Reading a nanobody interface with the C2 domain of mouse RasGAP-activating-like protein 1

Target C2 domain: VQGEVCLDVKLLEDARGRCLRCHVRQARDLAPRDISGTSDPFARVFWGNHSLETSTIKKTRFPHWDEVLELREAPGTTSPLRVELWDWDMVGKNDFLGMVEFTPQTLQQKPPNGWF

Starting nanobody binder: QLQLVESGGGLVQPGGSLRLSCEASGSTISDYVIAWYRQAPGKQRELVAWINRRGITGYADSVKGRFTISRDNAKNTVYLQMNSLRPEDTAIYYCAAFGYRSGGFQQHWGKGTPVTVSS

The site is a face of the target's β-sheet and its adjoining loops. Target F42, W86, F96 and M99 offer hydrophobic surface, accompanied by charged residues including R33, R44, E53, E84, D87, K93 and D95. The binder meets them mainly through its three variable loops, CDR1, CDR2 and CDR3.

Every structure and outcome here is a computed view of the interface, not a laboratory measurement. Residues are numbered sequentially along each chain, without an antibody numbering scheme. All substitutions are in the binder, and each design is compared with its parent, the best design so far.

1. Does R54Q disrupt the binder's association with the target? Prediction: yes, severely. In the parent, R54 of CDR2 forms salt bridges with target D87 and D95 and lies against target R33 despite their like charges. The variant cannot be placed confidently on the target. Neutral glutamine cannot make salt bridges, which suggests that they outweigh any repulsion from R33. The parent stays.

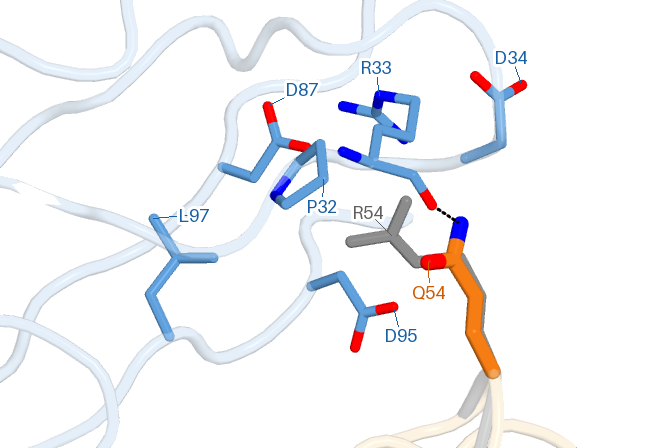
R54Q near target R33, D87 and D95, with the old side chain gray, the new one orange and target residues blue. Only one of the repeated predictions is pictured each time, with dashes for its possible hydrogen bonds; a bond that most other predictions lack is treated as absent in the text.

2. How would V33F+R53Y change the interaction with the target? Prediction: it would weaken it greatly. Binder V33, in CDR1, rests on target W86 and F96, while R53, in CDR2, touches target K93 and D95 and hydrogen-bonds to the K93 backbone. No reliable arrangement emerges for the variant. Phenylalanine may crowd the target's rings, or tyrosine may fail to replace arginine's contacts, but the two effects cannot be separated. Neither substitution is kept.

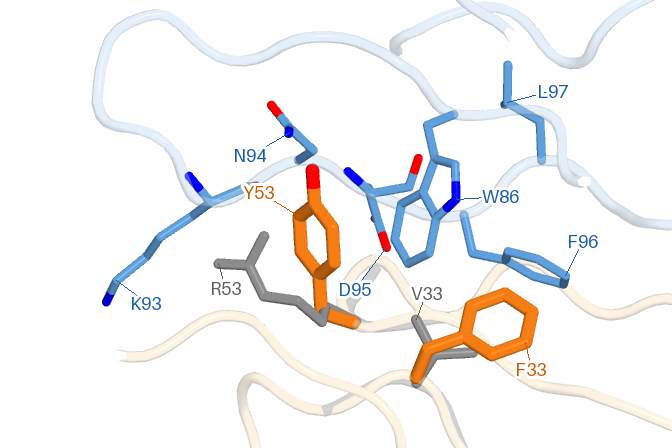
V33F+R53Y laid onto the parent's pose, near target W86, K93, D95 and F96.

3. True or false: compared with the parent, N52S changes binding very little. Prediction: false; binding deteriorates sharply. N52, in CDR2, hydrogen-bonds to target D95 and to the backbone of target F96. With serine, the binder's placement becomes uncertain. Serine is also polar, but it is shorter and probably cannot bridge the same partners as asparagine's amide. N52 stays.

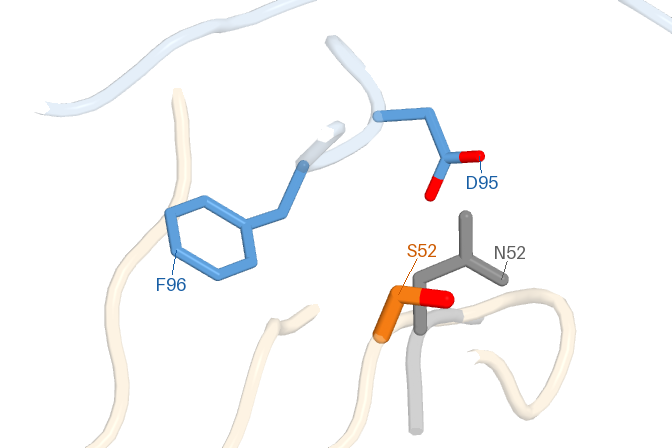
N52S beside target D95 and F96.

4. With R53Q+Y100L, would the binder hold onto the target more firmly? Prediction: no, far less firmly. Binder R53 lies along target K93 and D95, and Y100, in CDR3, contacts target F42, W86 and N94 while hydrogen-bonding to target E53. The pair removes a positive charge, an aromatic ring and a hydroxyl at once. Without a dependable model of the variant, the costliest loss is unclear. Both substitutions are dropped.

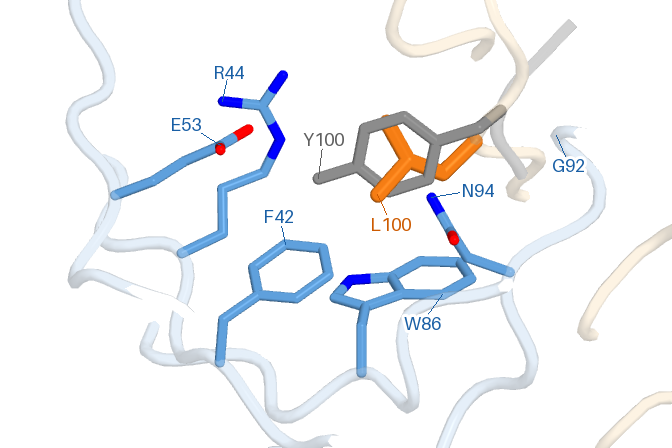
Y100L among target F42, E53, W86 and N94.

5. What consequence does Y59R+Y100F have for binding? Prediction: binding becomes much weaker. Y59, in CDR2, only grazes target Q2, whereas binder Y100 hydrogen-bonds to target E53. Phenylalanine lacks the hydroxyl for that bond, a plausible cost, but the new arginine could also be responsible, and the variant's contacts are too uncertain to read. The starting design remains the parent.

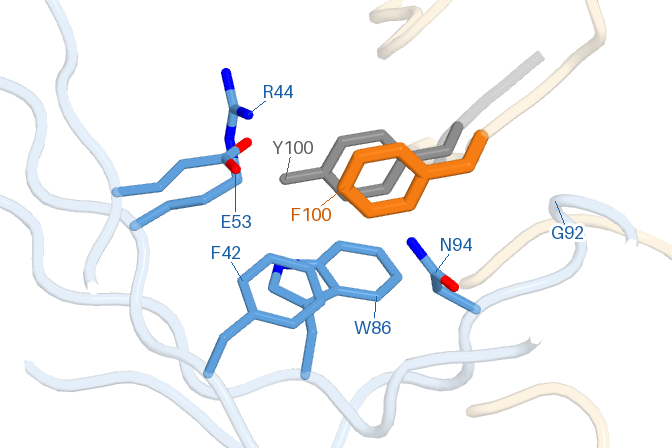
Y100F with target F42, R44, E53 and W86.

6. Does V33A disrupt association with the target? Prediction: no, association is promoted. Binder V33 touches target W86 and F96, and alanine keeps only the F96 contact. Elsewhere, binder Y100 gains a hydrogen bond to target R44, and binder F105 reaches target F46. A smaller side chain in CDR1 may let CDR3 settle more snugly against the sheet. V33A is carried forward.

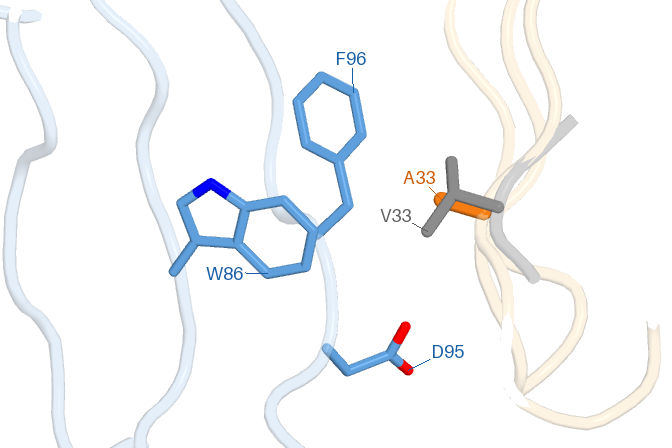
V33A beside target W86, D95 and F96.

7. How would N52T change the interaction? Prediction: it would weaken it greatly. In this parent, binder N52 sits against target D95 and F96 and hydrogen-bonds to the F96 backbone. Threonine, like serine, leaves no trustworthy picture of the complex. Both results suggest that a short hydroxyl side chain cannot reproduce the amide's reach and geometry. N52 is retained.

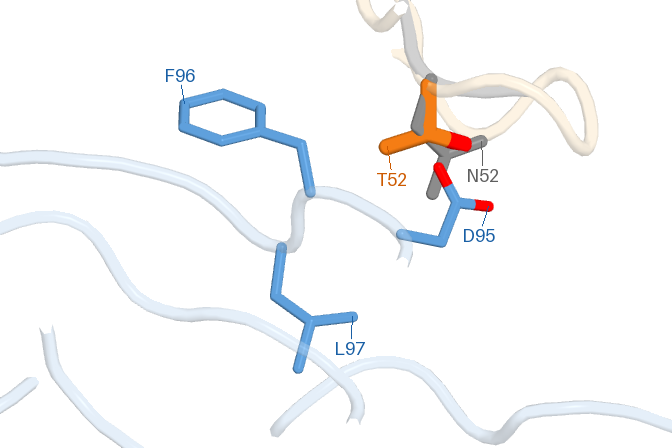
N52T laid onto the parent's pose, near target D95, F96 and L97.

8. True or false: F98I changes binding very little. Prediction: false; binding deteriorates. F98, in CDR3, spans target W86 and M99, while isoleucine reaches only W86. Contacts around target D95 also shift: binder R53 gains a salt bridge to it but loses a backbone hydrogen bond, and neither binder N52 nor R53 stays packed against it. This disturbance of CDR2 may contribute to the decline. The parent stays.

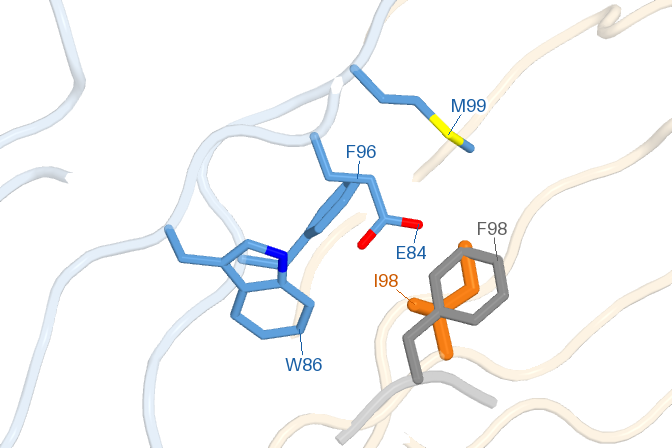
F98I among target E84, W86, F96 and M99.

9. Given F98W+G99K, would the binder grip the target more firmly? Prediction: no, far less firmly. Binder F98 leans on target W86 and M99, and its CDR3 neighbor G99 just brushes W86. Both substitutions add bulk, and lysine also adds charge and restricts the backbone. Crowding or a changed loop shape is plausible, but the variant has no well-defined placement, and neither substitution can be singled out. Both are discarded.

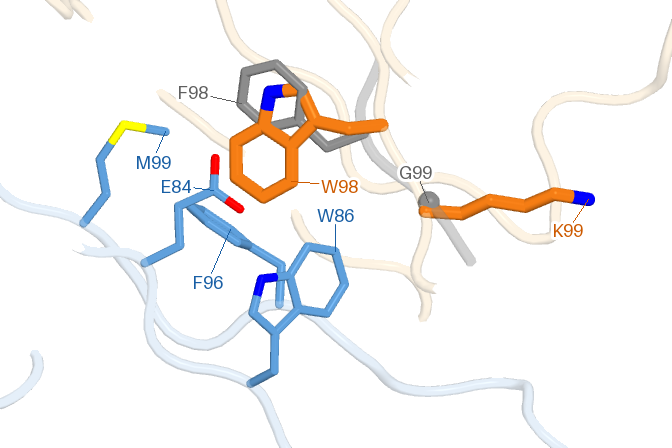
F98W+G99K laid onto the parent's pose, near target E84, W86, F96 and M99.

10. What does F105Y do to binding? Prediction: binding becomes stronger. F105, in CDR3, lies against target R44, F46, E84 and W86. Tyrosine preserves those contacts and adds a hydrogen bond to E84, whose carboxylate suits a hydroxyl donor. That gain appears to outweigh a lost hydrogen bond between binder Q107 and target R82. F105Y joins V33A in the parent.

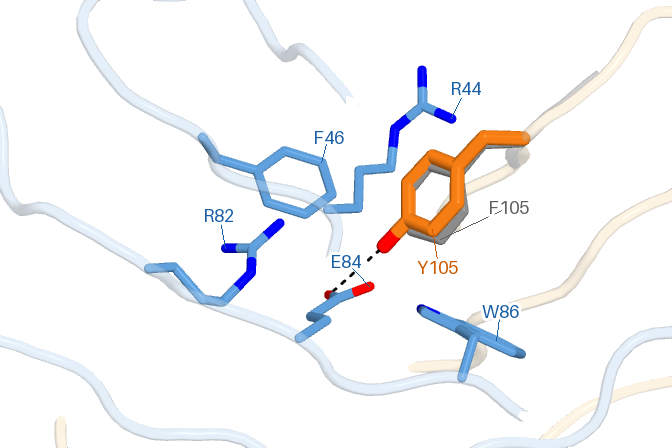
F105Y among target R44, F46, R82, E84 and W86.

11. Does Y100L on its own disrupt association? Prediction: yes, association is disrupted. Binder Y100 hydrogen-bonds to target R44 and E53. Leucine makes neither bond, although it touches target F42, R44 and W86 and its backbone bonds to target N94. Binder S102 gains a backbone bond to target G92, but binder Y37, N52 and Y105 lose interactions with target M99, D95 and W86, respectively. The new backbone bonds seem insufficient compensation, and Y100 stays.

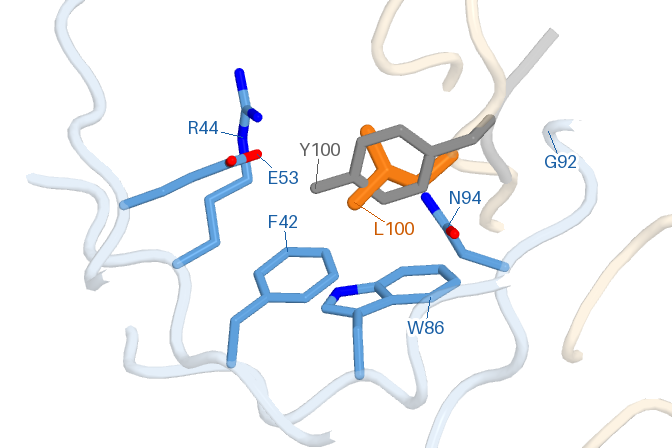
Y100L with target F42, R44, E53, W86, G92 and N94.

12. How would W50Y change the interaction? Prediction: it would weaken it. W50, in CDR2, covers target F96, L97 and G98, and tyrosine no longer reaches L97. Binder N52 also loses its contacts with target D95, and binder Y37 leaves target M99, although binder R53 gains a salt bridge to D95. Tryptophan's broader ring probably fits this stretch of strand better. W50 is kept.

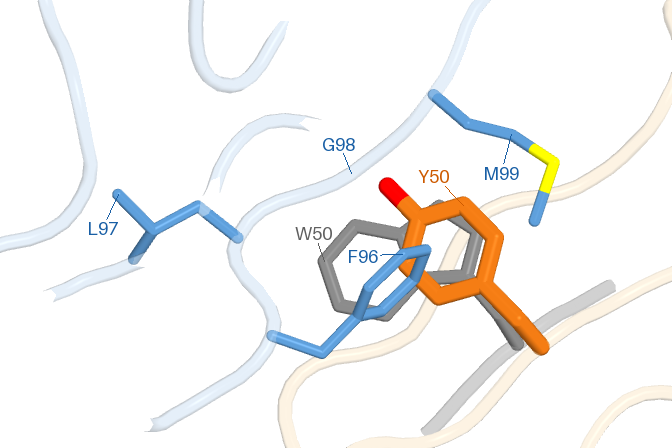
W50Y beside target F96, L97, G98 and M99.

13. True or false: G99Y makes little difference to binding. Prediction: false; binding deteriorates sharply. Binder G99 hardly meets target W86, whereas tyrosine rests on target K93. Other contacts appear, including a salt bridge from binder R53 to target D95, but binder N52 and the R53 backbone lose their hydrogen bonds to D95. Glycine may permit a close fit that bulky residues prevent, so even a residue with little contact can matter. The parent stays.

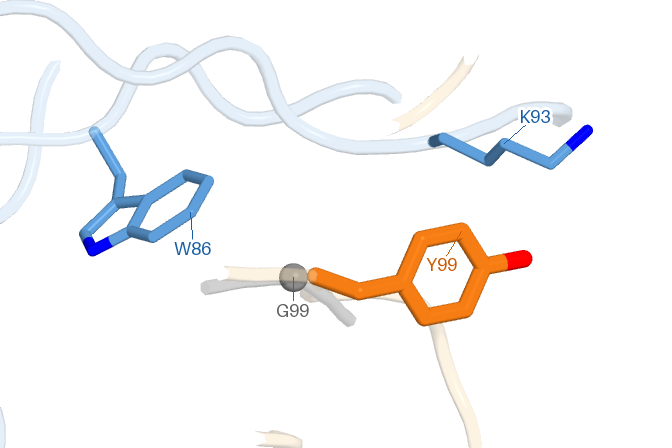
G99Y near target W86 and K93.

14. Would the binder hold on more firmly with F98V? Prediction: no, about as firmly as before. Valine keeps phenylalanine's contact with target W86 and gives up target M99. Isoleucine does the same in an earlier parent yet fares worse, so losing M99 cannot by itself explain that result. One possible difference is that valine leaves the contacts around target D95 undisturbed. F98V is not carried forward.

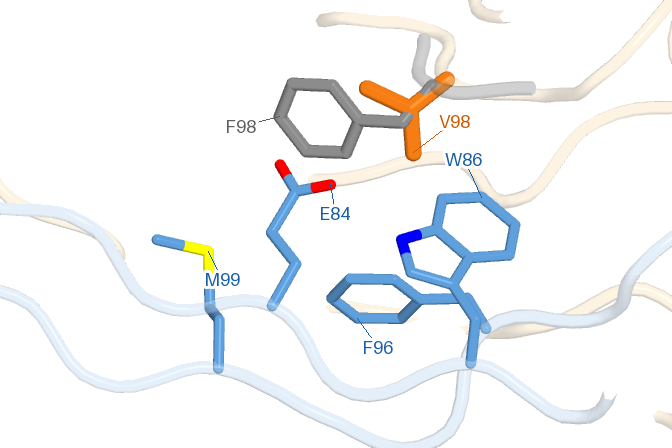
F98V among target E84, W86, F96 and M99.

15. What consequence does I56Y have for binding? Prediction: essentially none. I56, in CDR2, touches target A31. Tyrosine keeps that contact and adds a hydrogen bond to the backbone of target P32. Such a bond may merely replace one that each partner could make with water, bringing little net gain. The parent is unchanged.

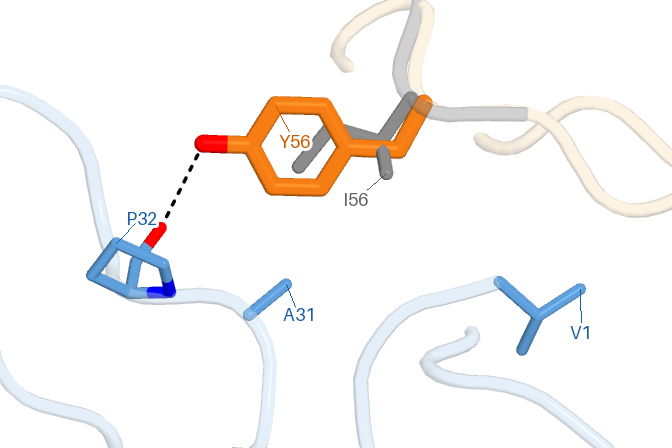
I56Y near target V1, A31 and P32.

16. Does I56L+F98M disrupt association? Prediction: no, association is promoted. Leucine touches target A31 as isoleucine does, while methionine keeps target W86 and trades target M99 for F96. Binder Y100 now presses against target E53. Binder D31 loses its packing against target K93, and binder R54 sits near the like charge of target R33, losing a bond to the target P32 backbone. Flexible methionine may fit well against the two aromatic rings, but neither substitution is tested alone. Both are carried forward.

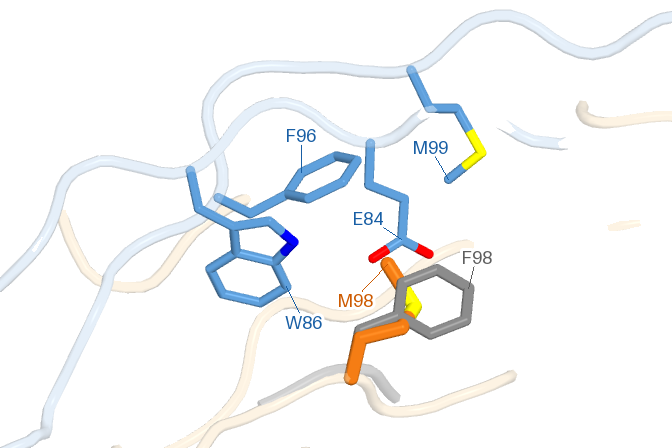
F98M among target E84, W86, F96 and M99.

17. How would Y100Q change the interaction? Prediction: it would weaken it. Glutamine retains contact with target F42, W86 and N94 and the hydrogen bond to target R44, but loses both packing and hydrogen bonding with target E53. New backbone bonds to N94 and renewed packing of binder D31 against target K93 apparently do not make up for this. As with leucine, the missing ring and E53 bond are the likely costs. Y100 stays.

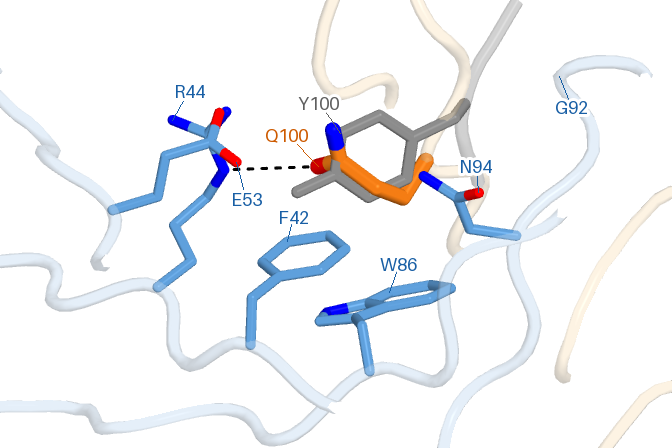
Y100Q with target F42, R44, E53, W86 and N94.

18. True or false: D31E changes binding very little. Prediction: true. D31, in CDR1, forms a salt bridge with target K93, and glutamate preserves it, probably because the flexible lysine accommodates a longer partner. Binder R54 regains its bond to the target P32 backbone, while binder Y100 loses its packing against target E53. The parent is retained.

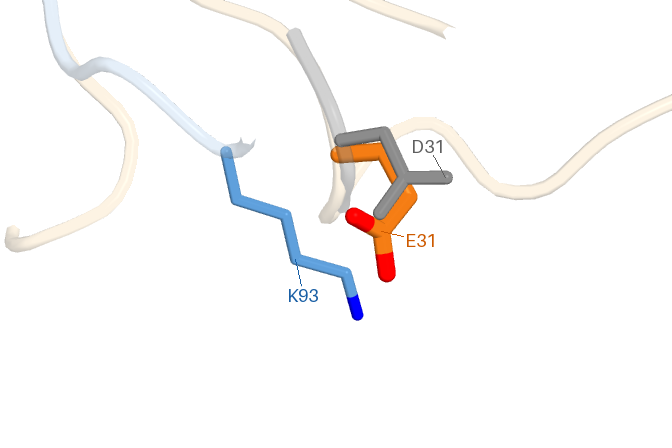
D31E beside target K93.

The best design overall carries V33A+I56L+F98M+F105Y. Its interface is modelled with confidence, and it is predicted to bind far better than the starting nanobody.

Final binder sequence: QLQLVESGGGLVQPGGSLRLSCEASGSTISDYAIAWYRQAPGKQRELVAWINRRGLTGYADSVKGRFTISRDNAKNTVYLQMNSLRPEDTAIYYCAAMGYRSGGYQQHWGKGTPVTVSS

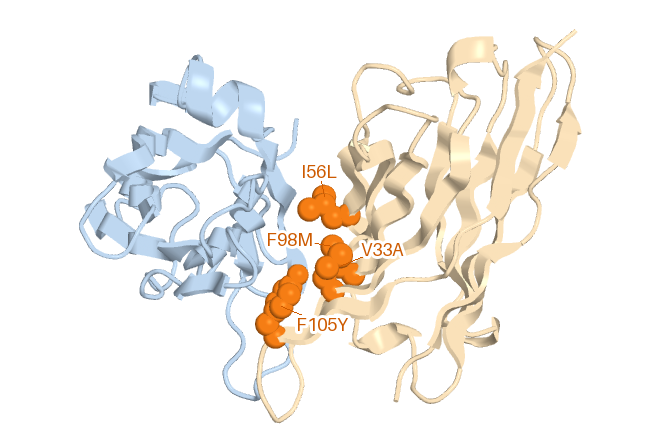
The whole final complex, with the target pale blue, the binder pale orange and the side chains that differ from the start as orange spheres.

For this target, the predictions favor hydrophobic cover over its W86 and F96, together with well-placed polar groups. In CDR2, that means a broad tryptophan at binder position 50, an asparagine at 52 to reach target D95 and the F96 backbone, and an arginine at 54 to pair with target D87 and D95. Binder R53 also contacts target K93 and D95, although it is never changed alone. In CDR3, tyrosines are favored at 100 and 105, where the rings lie against the sheet and the hydroxyls reach target R44 and E53, and target E84, respectively.

The predictions also favor small residues beside the target's aromatic patch, alanine at binder position 33 and glycine at 99, and they favor leucine at 56 with methionine at 98 as a pair. There is some latitude: position 31 accepts either acidic residue, 56 tolerates tyrosine, and 98 tolerates valine, though isoleucine fares worse. They argue against adding bulk at 99 and possibly at 33, shortening the side chain at 52, neutralizing 54, shrinking the ring at 50 or giving up the tyrosine at 100.